Side-chain substitutions in a minibinder against thioredoxin

The target was thioredoxin from Pseudomonadota.

Target sequence: MSTLLPLKTLLSHPRLADGPLVVVALCAEWCGTCREFQPLLERIAAAHPDMLTAWADIEDDAEIVGDIDLDSFPTLAIFRHGEALHFGPTLPLEAVLTRLIERISLDGGTTQPIPAEVAALGRWLAG

Starting binder sequence: GVTMADYIQKKILGAKLRYARRRAARTGSPEDIAARDAAMQEFREFMIPYELERRKRIIRRQLGQ

Predicted starting complex, target first:
């Protein structure tokens, strides 16, 4: 699974300090849509080797992401330099994911409000 | 599908889980850890059917959009 990192291993990743785009998928093992989403995200991660892509399980990674209130699954949170650029549910469709990631890479994200608990995940990434 | 009552219950169970998790992290007591685990199980049992209904709606919207 070299293209999707367990969230717990992300802080020790040698390229994190380079300021890459960091994509965190928030998911659950019991969610069928998440199981369909994972291989799509793996393909996207492989096509964008400069970004770091992590998988977070709301049960297994609750110590890190458990305060985040999620309306549905899968949800993406996207960061650069610890700043949240995107947070929201995502459709498990490759074209939709590709366009989202490319837009954020070009435009640097959104002005939409970011929940405080998602901003805290960004601070956790920044150390 | 998903009703307002279902959404409210999701929010209640989510808040209960987050509270129990924060308390267990603060105290470390076996009682609070057990309460956290029970709240997680309750949330999971509710969410499995809830997410199946939301998945159906997501697919319909994507095909219609």

All structures were predicted, and every effect on binding was computed from them rather than measured.

In the first round, binder Arg18 was changed to Asn, and the complex was predicted to be less stable. Arg18, in the first helix, had rested against target Asp67 and Asp69 and formed a salt bridge with Asp69. With the short, neutral Asn, the binder could not be placed reliably, so the cause of the loss was uncertain. The starting design was retained.

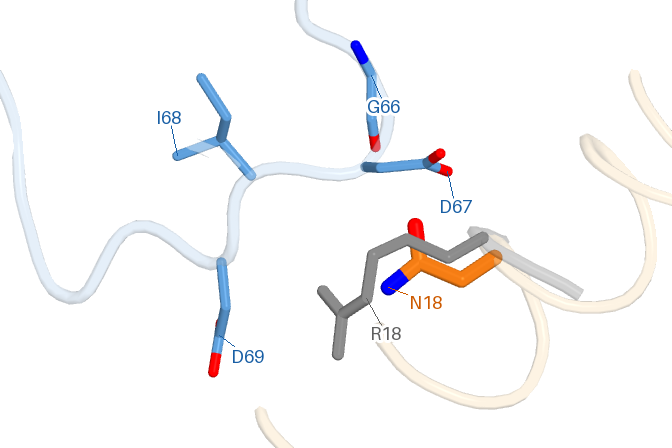
Binder Arg18 to Asn, laid onto the earlier pose, with the old side chain in gray, the new one in orange and target Gly66, Asp67, Ile68 and Asp69 in blue. Dashes in these pictures mark polar contacts in a single prediction; some don't hold up in repeat predictions, and the text doesn't count them.

Round two changed binder Glu51 to Asn, and predicted binding was enhanced. This second-helix position kept its packing and backbone hydrogen bond with target Phe73, and now also hydrogen bonded to target Thr33 and touched Ser72. A compact, neutral amide probably suited this uncharged patch better than a carboxylate. Elsewhere, binder Arg54 paired with target Asp71 and binder Ile59 met target Leu91, although binder Lys10, Arg18 and Arg55 lost salt bridges. Asn51 was carried forward.

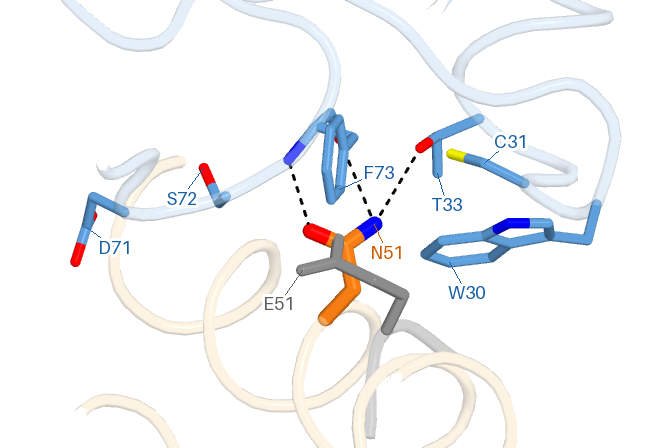
Binder Glu51 to Asn, with target Trp30, Cys31, Thr33, Asp71, Ser72 and Phe73.

Round three changed binder Arg22 to His. In silico, affinity declined sharply relative to the best design so far. Arg22, in the first helix, had only grazed target Asp67, yet the variant had no dependable binding position. So slight a contact did not explain so large a loss, and the variant was dropped.

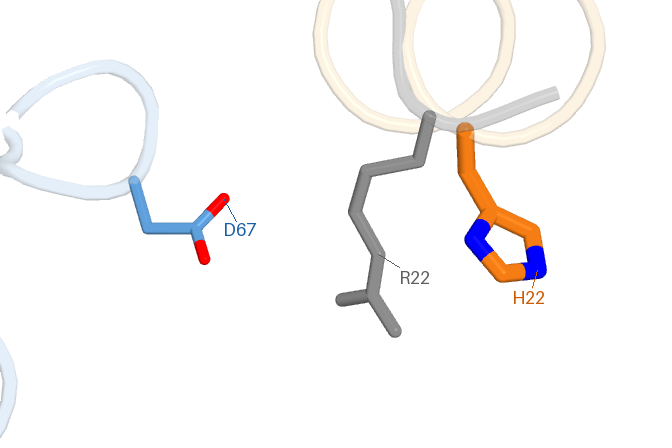
Binder Arg22 to His, laid onto the earlier pose, with target Asp67.

Round four combined binder Lys10 to Asn, Arg22 to His and Arg61 to Glu, and the prediction placed the variant above the best design so far. In the first helix, Asn10 packed against target Asp71, giving up the lysine's salt bridge to target Asp69 and hydrogen bond to the Leu70 backbone. Binder Arg18 regained its bridge to target Asp69, and binder His22 hydrogen bonded to target Asp67. Binder position 61 made no lasting contact in either form. All three substitutions were kept, though none could be credited individually. His22 had fared badly alone, so its effect apparently depended on the accompanying changes.

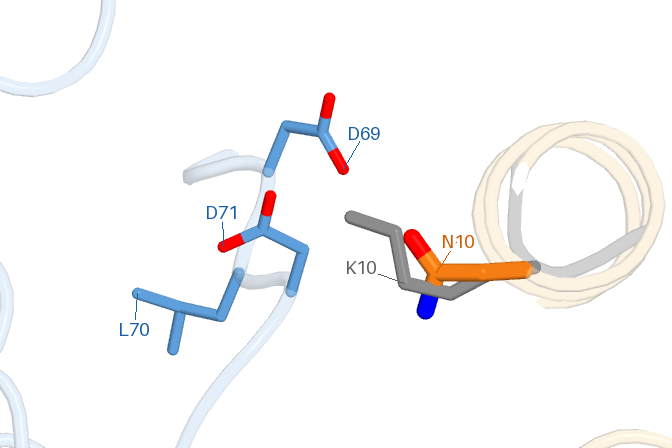
Binder Lys10 to Asn, with target Asp69, Leu70 and Asp71.

Following binder Ile48 to Phe in round five, the modelled complex was far less stable. Ile48 had packed from the second helix against target Trp30. The larger, rigid phenyl ring may not have fitted beside the indole, but no trustworthy arrangement of the complex emerged to confirm this. Ile48 stayed.

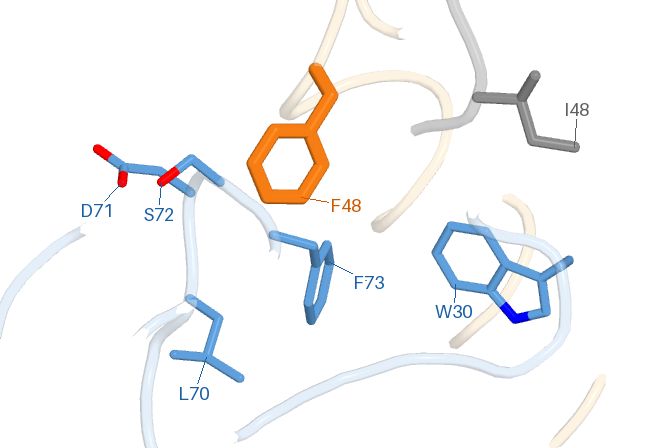
Binder Ile48 to Phe, laid onto the earlier pose, with target Trp30, Leu70, Asp71, Ser72 and Phe73.

The mutant in round six carried binder Met40 to Glu, Ile48 to Val and Ile58 to Gln; its predicted binding was greatly diminished. The original second-helix residues had packed against target Glu59, Trp30 and Pro89, respectively. None of their replacements held a consistent contact, and the binder sat differently. Charge repulsion near target Glu59 and reduced hydrophobic surface were both plausible causes, but their effects could not be separated. All three substitutions were discarded.

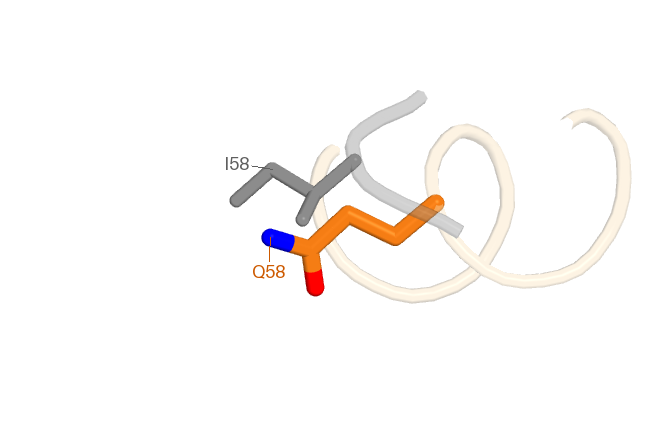
Binder Ile58 to Gln, with the old binder laid onto the new pose and no target residue near enough to draw.

Round seven changed binder Phe43 to Tyr, and computed affinity was on par with the best design so far. The ring, in the second helix, still lay against target Trp30 but no longer touched target Ile58. Binder Asn10 meanwhile exchanged its packing on target Asp71 for a hydrogen bond to that residue's backbone. The added hydroxyl found no evident partner, and Phe43 was retained.

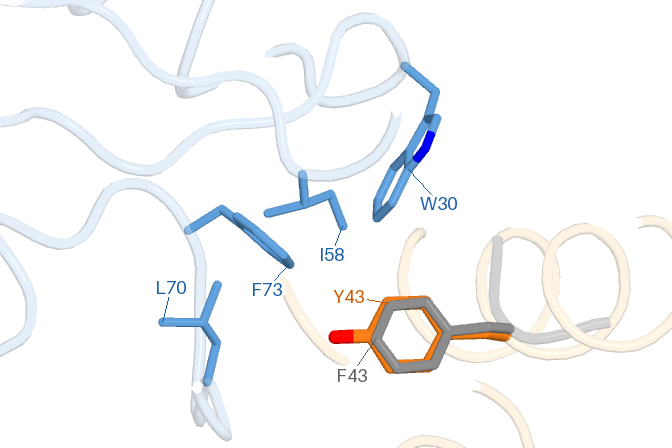
Binder Phe43 to Tyr, with target Trp30, Ile58, Leu70 and Phe73.

In round eight, binder Met40 to Gln was predicted to rank level with the best design so far. Gln, similar in length to Met, preserved the packing against target Glu59 and added a hydrogen bond to it. Binder Arg21 gained a hydrogen bond to the backbone of target Ile58, but lost its hydrogen bond to target Ala62, packing on Gly66 and salt bridge with Asp67. These changes may have cancelled out, and Met40 stayed.

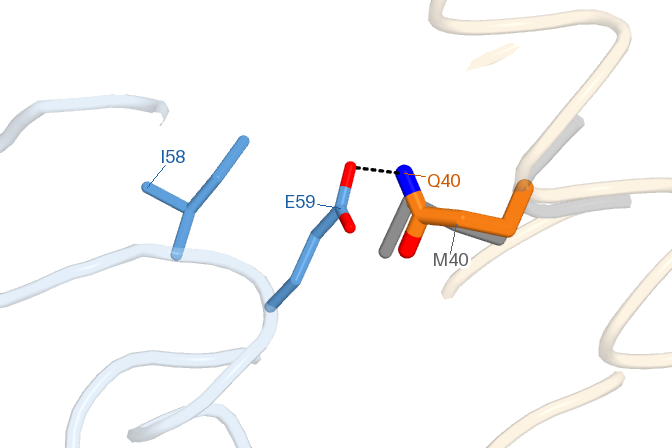
Binder Met40 to Gln, with target Ile58 and Glu59.

After binder Ile59 to Glu in round nine, the complex was predicted to be more stable. By this stage Ile59, late in the second helix, had no persistent contact, whereas Glu lay against target Leu91. Binder Arg55 gained a salt bridge with target Glu36 and a hydrogen bond to target Thr33, which binder Asn51 released, and binder Phe43 reached target Phe73. One possible reason was that the new carboxylate, a helical turn from Arg55, helped orient that arginine. The substitution was carried forward.

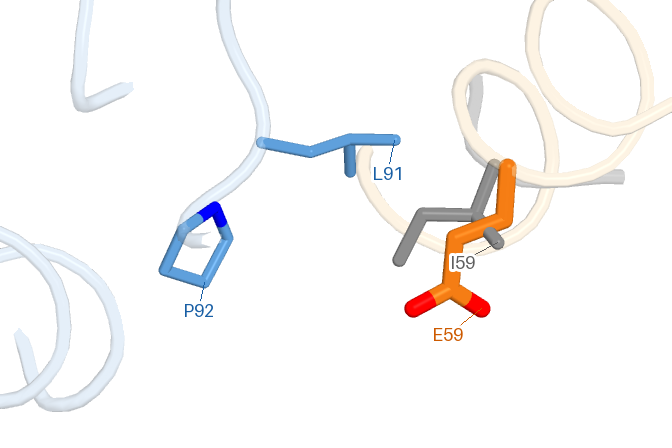
Binder Ile59 to Glu, with target Leu91 and Pro92.

Round ten combined binder Arg18 to Asn, Arg44 to Tyr and Arg55 to Val; expected binding was greatly diminished. These arginines had formed salt bridges with target Asp69, Glu59 and Glu36, respectively. Arg44 had also packed on target Trp30, and Arg55 on target Thr33 and Pro92. The variant could not be positioned with confidence. Removing so much positive charge and packing from an acidic site probably contributed, although no single substitution could be blamed. None was kept.

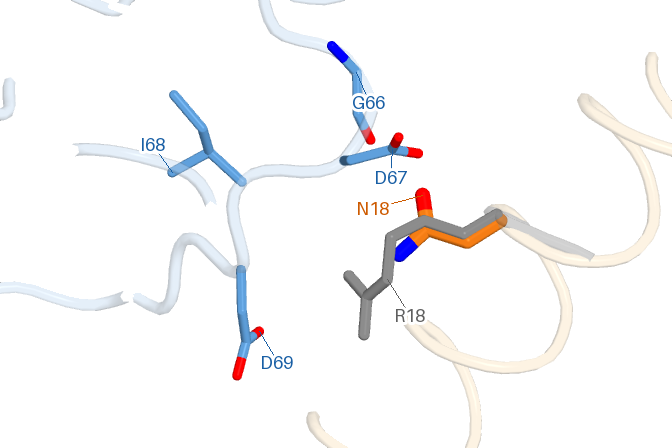
Binder Arg18 to Asn, laid onto the earlier pose, with target Gly66, Asp67, Ile68 and Asp69.

Round eleven changed binder Met47 to Tyr, and computed affinity fell far below that of the best design so far. In the middle of the second helix, Tyr kept the methionine's contacts with target Trp30 and Phe73, touched Ser72, and hydrogen bonded to the target backbone at Asp71, Ser72 and Phe73. However, binder Arg21 lost its salt bridge with target Asp67, and binder Asn51 and Arg55 lost their packing on target Ser72 and Pro92, respectively. The bulky ring may have strained a fit that flexible Met allowed, at a cost the new bonds did not repay. Met47 was retained.

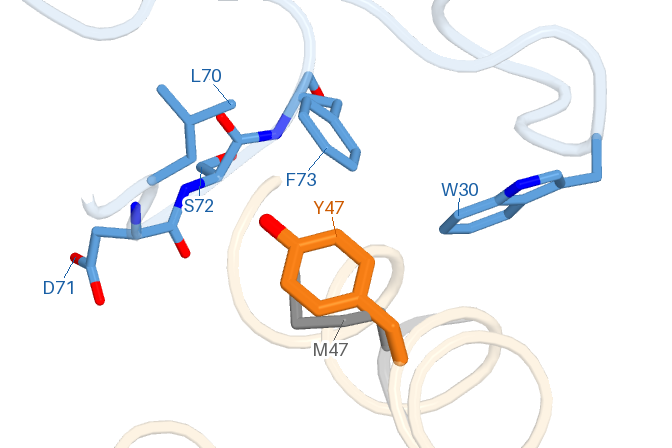
Binder Met47 to Tyr, with target Trp30, Leu70, Asp71, Ser72 and Phe73.

In round twelve, modelling of binder Arg57 to Asp placed it above the best design so far. Neither side chain engaged the target steadily, and the contact gained was a hydrogen bond from binder Gln62 to the backbone of target Pro89. Reversing a charge in this arginine-rich stretch of the second helix may have eased repulsion within the binder, but the contacts did not establish a cause. Asp57 was carried forward.

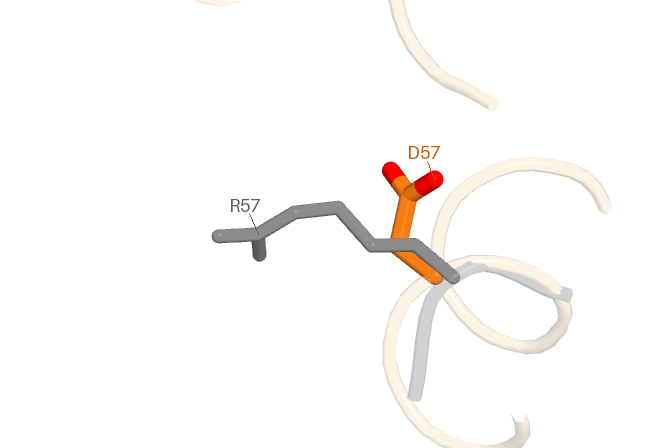
Binder Arg57 to Asp, with no target residue near enough to draw.

Following binder Asn10 to Gln in round thirteen, the modelled complex was about equally stable. The longer amide traded packing on target Asp71 for a hydrogen bond to the backbone of target Leu70, while binder Arg54 settled against target Asp71 and Ser72. Either amide seemed acceptable beside this loop, and Asn10 stayed.

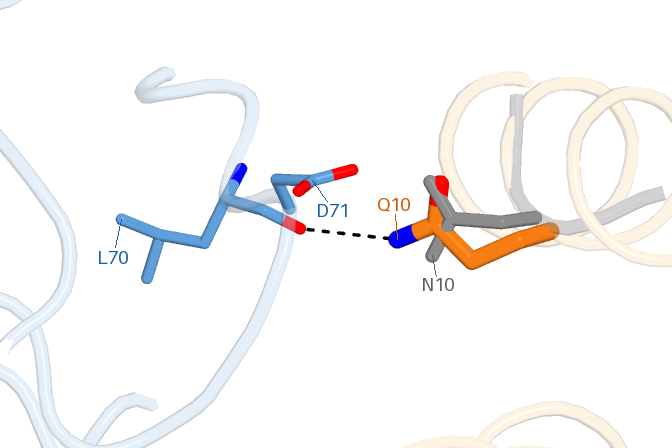
Binder Asn10 to Gln, with target Leu70 and Asp71.

Round fourteen changed binder Met40 to Arg, and predicted binding was preserved. Arg packed against target Glu59 as Met had, without forming a salt bridge despite the opposite charges. Together with the Gln variant, this suggested that packing by a long side chain was sufficient here. Met40 was again retained.

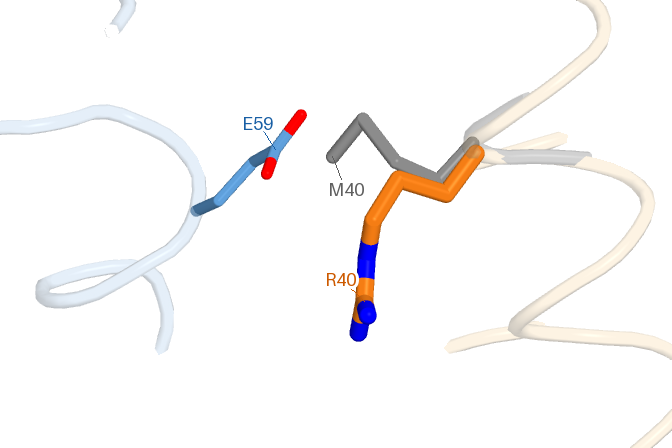
Binder Met40 to Arg, with target Glu59.

Round fifteen changed binder Gln62 to Trp. In silico, affinity roughly matched that of the best design so far. Near the end of the second helix, Gln had touched target Leu91 and hydrogen bonded to the Pro89 backbone. Trp lost that bond but spread across target Pro89, Thr90, Leu91 and Val96, while binder Arg54 met target Ser72. The broader packing apparently did no more than replace the polar contact, and Gln62 stayed.

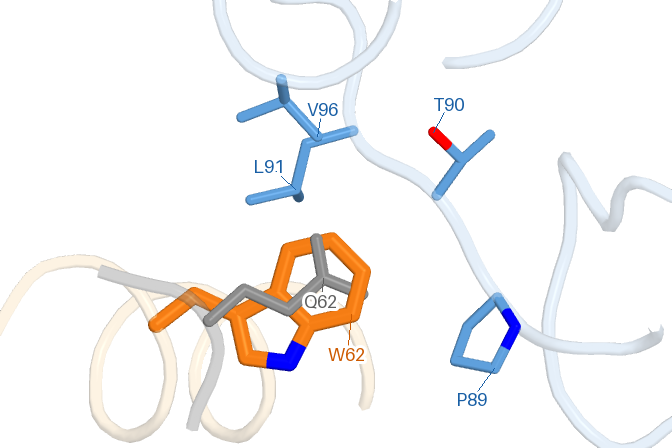
Binder Gln62 to Trp, with target Pro89, Thr90, Leu91 and Val96.

In round sixteen, binder Arg18 to Ile was computed to stand level with the best design so far. Ile still touched target Asp67 but lost the contacts with Gly66 and Asp69, including the salt bridge. Binder His22 gained packing on target Asp67, and binder Arg55 lost its hydrogen bond to target Thr33. The charge at position 18 thus appeared dispensable in this design. Asn may have fared worse in round one because it offered less nonpolar surface and suits helices poorly, although the surrounding sequence also differed. Arg18 was retained.

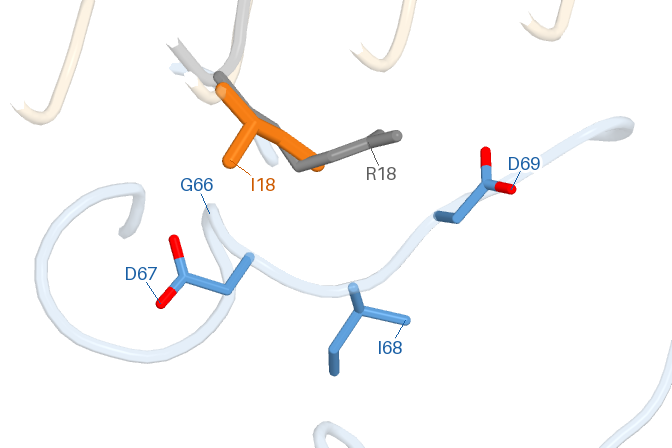
Binder Arg18 to Ile, with target Gly66, Asp67, Ile68 and Asp69.

After binder Ile58 to Trp in round seventeen, the complex was predicted to be less stable. Ile had packed against target Pro89 and Leu91, whereas Trp lay against target Trp30 and Phe73, with the binder in a different position. The indole may have been too large for the original site and favored the aromatic patch instead. The substitution was discarded.

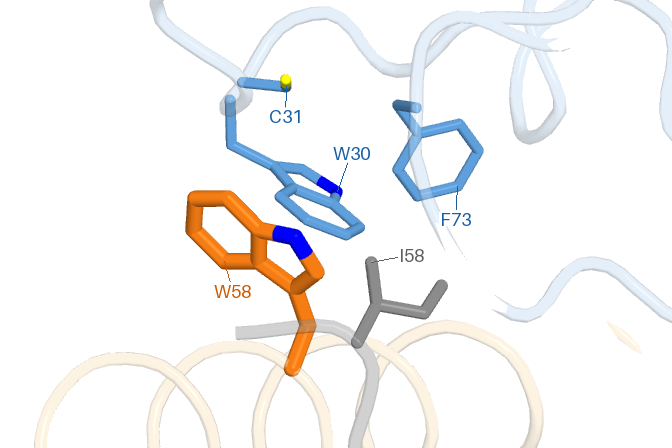
Binder Ile58 to Trp, with the old binder laid onto the new pose, beside target Trp30, Cys31 and Phe73.

The best design overall was the one from round twelve, whose predicted binding was far better than that of the start and whose interface was modelled with confidence. It carried Lys10 to Asn, Arg22 to His, Glu51 to Asn, Arg57 to Asp, Ile59 to Glu and Arg61 to Glu.

Final binder sequence: GVTMADYIQNKILGAKLRYARHRAARTGSPEDIAARDAAMQEFREFMIPYNLERRKDIEREQLGQ

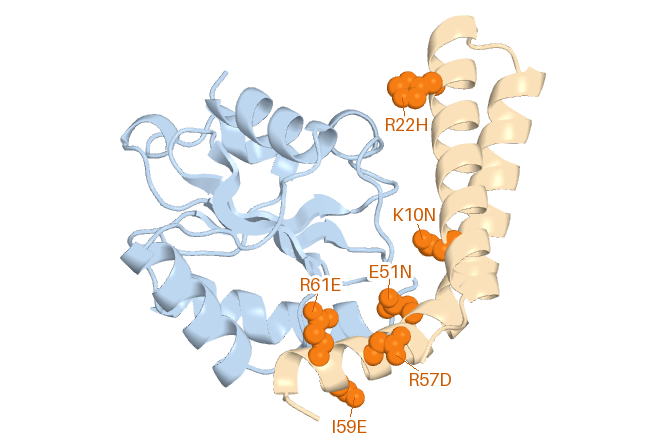
The whole final complex, with the target in pale blue, the binder in pale orange and the side chains that differ from the start as orange spheres.

Taken together, the predictions favored a binder that covered target Trp30 and Phe73 with closely fitted hydrophobic side chains, supplied by binder Phe43, Met47 and Ile48, and met the backbone of target Phe73 with a small amide at position 51. Further along, they favored a moderately sized aliphatic residue at binder position 58 against target Pro89 and Leu91. Around this core, basic side chains met the target's acids: binder Lys11 and Arg18 paired with target Asp69, and binder Arg21, Arg44, Arg54 and Arg55 with target Asp67, Glu59, Asp71 and Glu36, respectively. Acidic residues were favored at binder positions 57 and 59, probably for indirect reasons.

The predictions left room in the binder for Gln at position 10, Ile at 18, Gln or Arg at 40, Tyr at 43 and Trp at 62. They weighed against Asn at 18, His at 22 on its own, and removing several interface arginines or several hydrophobic contacts at once. They also disfavored the larger aromatic residues tried at 47, 48 and 58, even where, as at 47, the replacement brought new hydrogen bonds.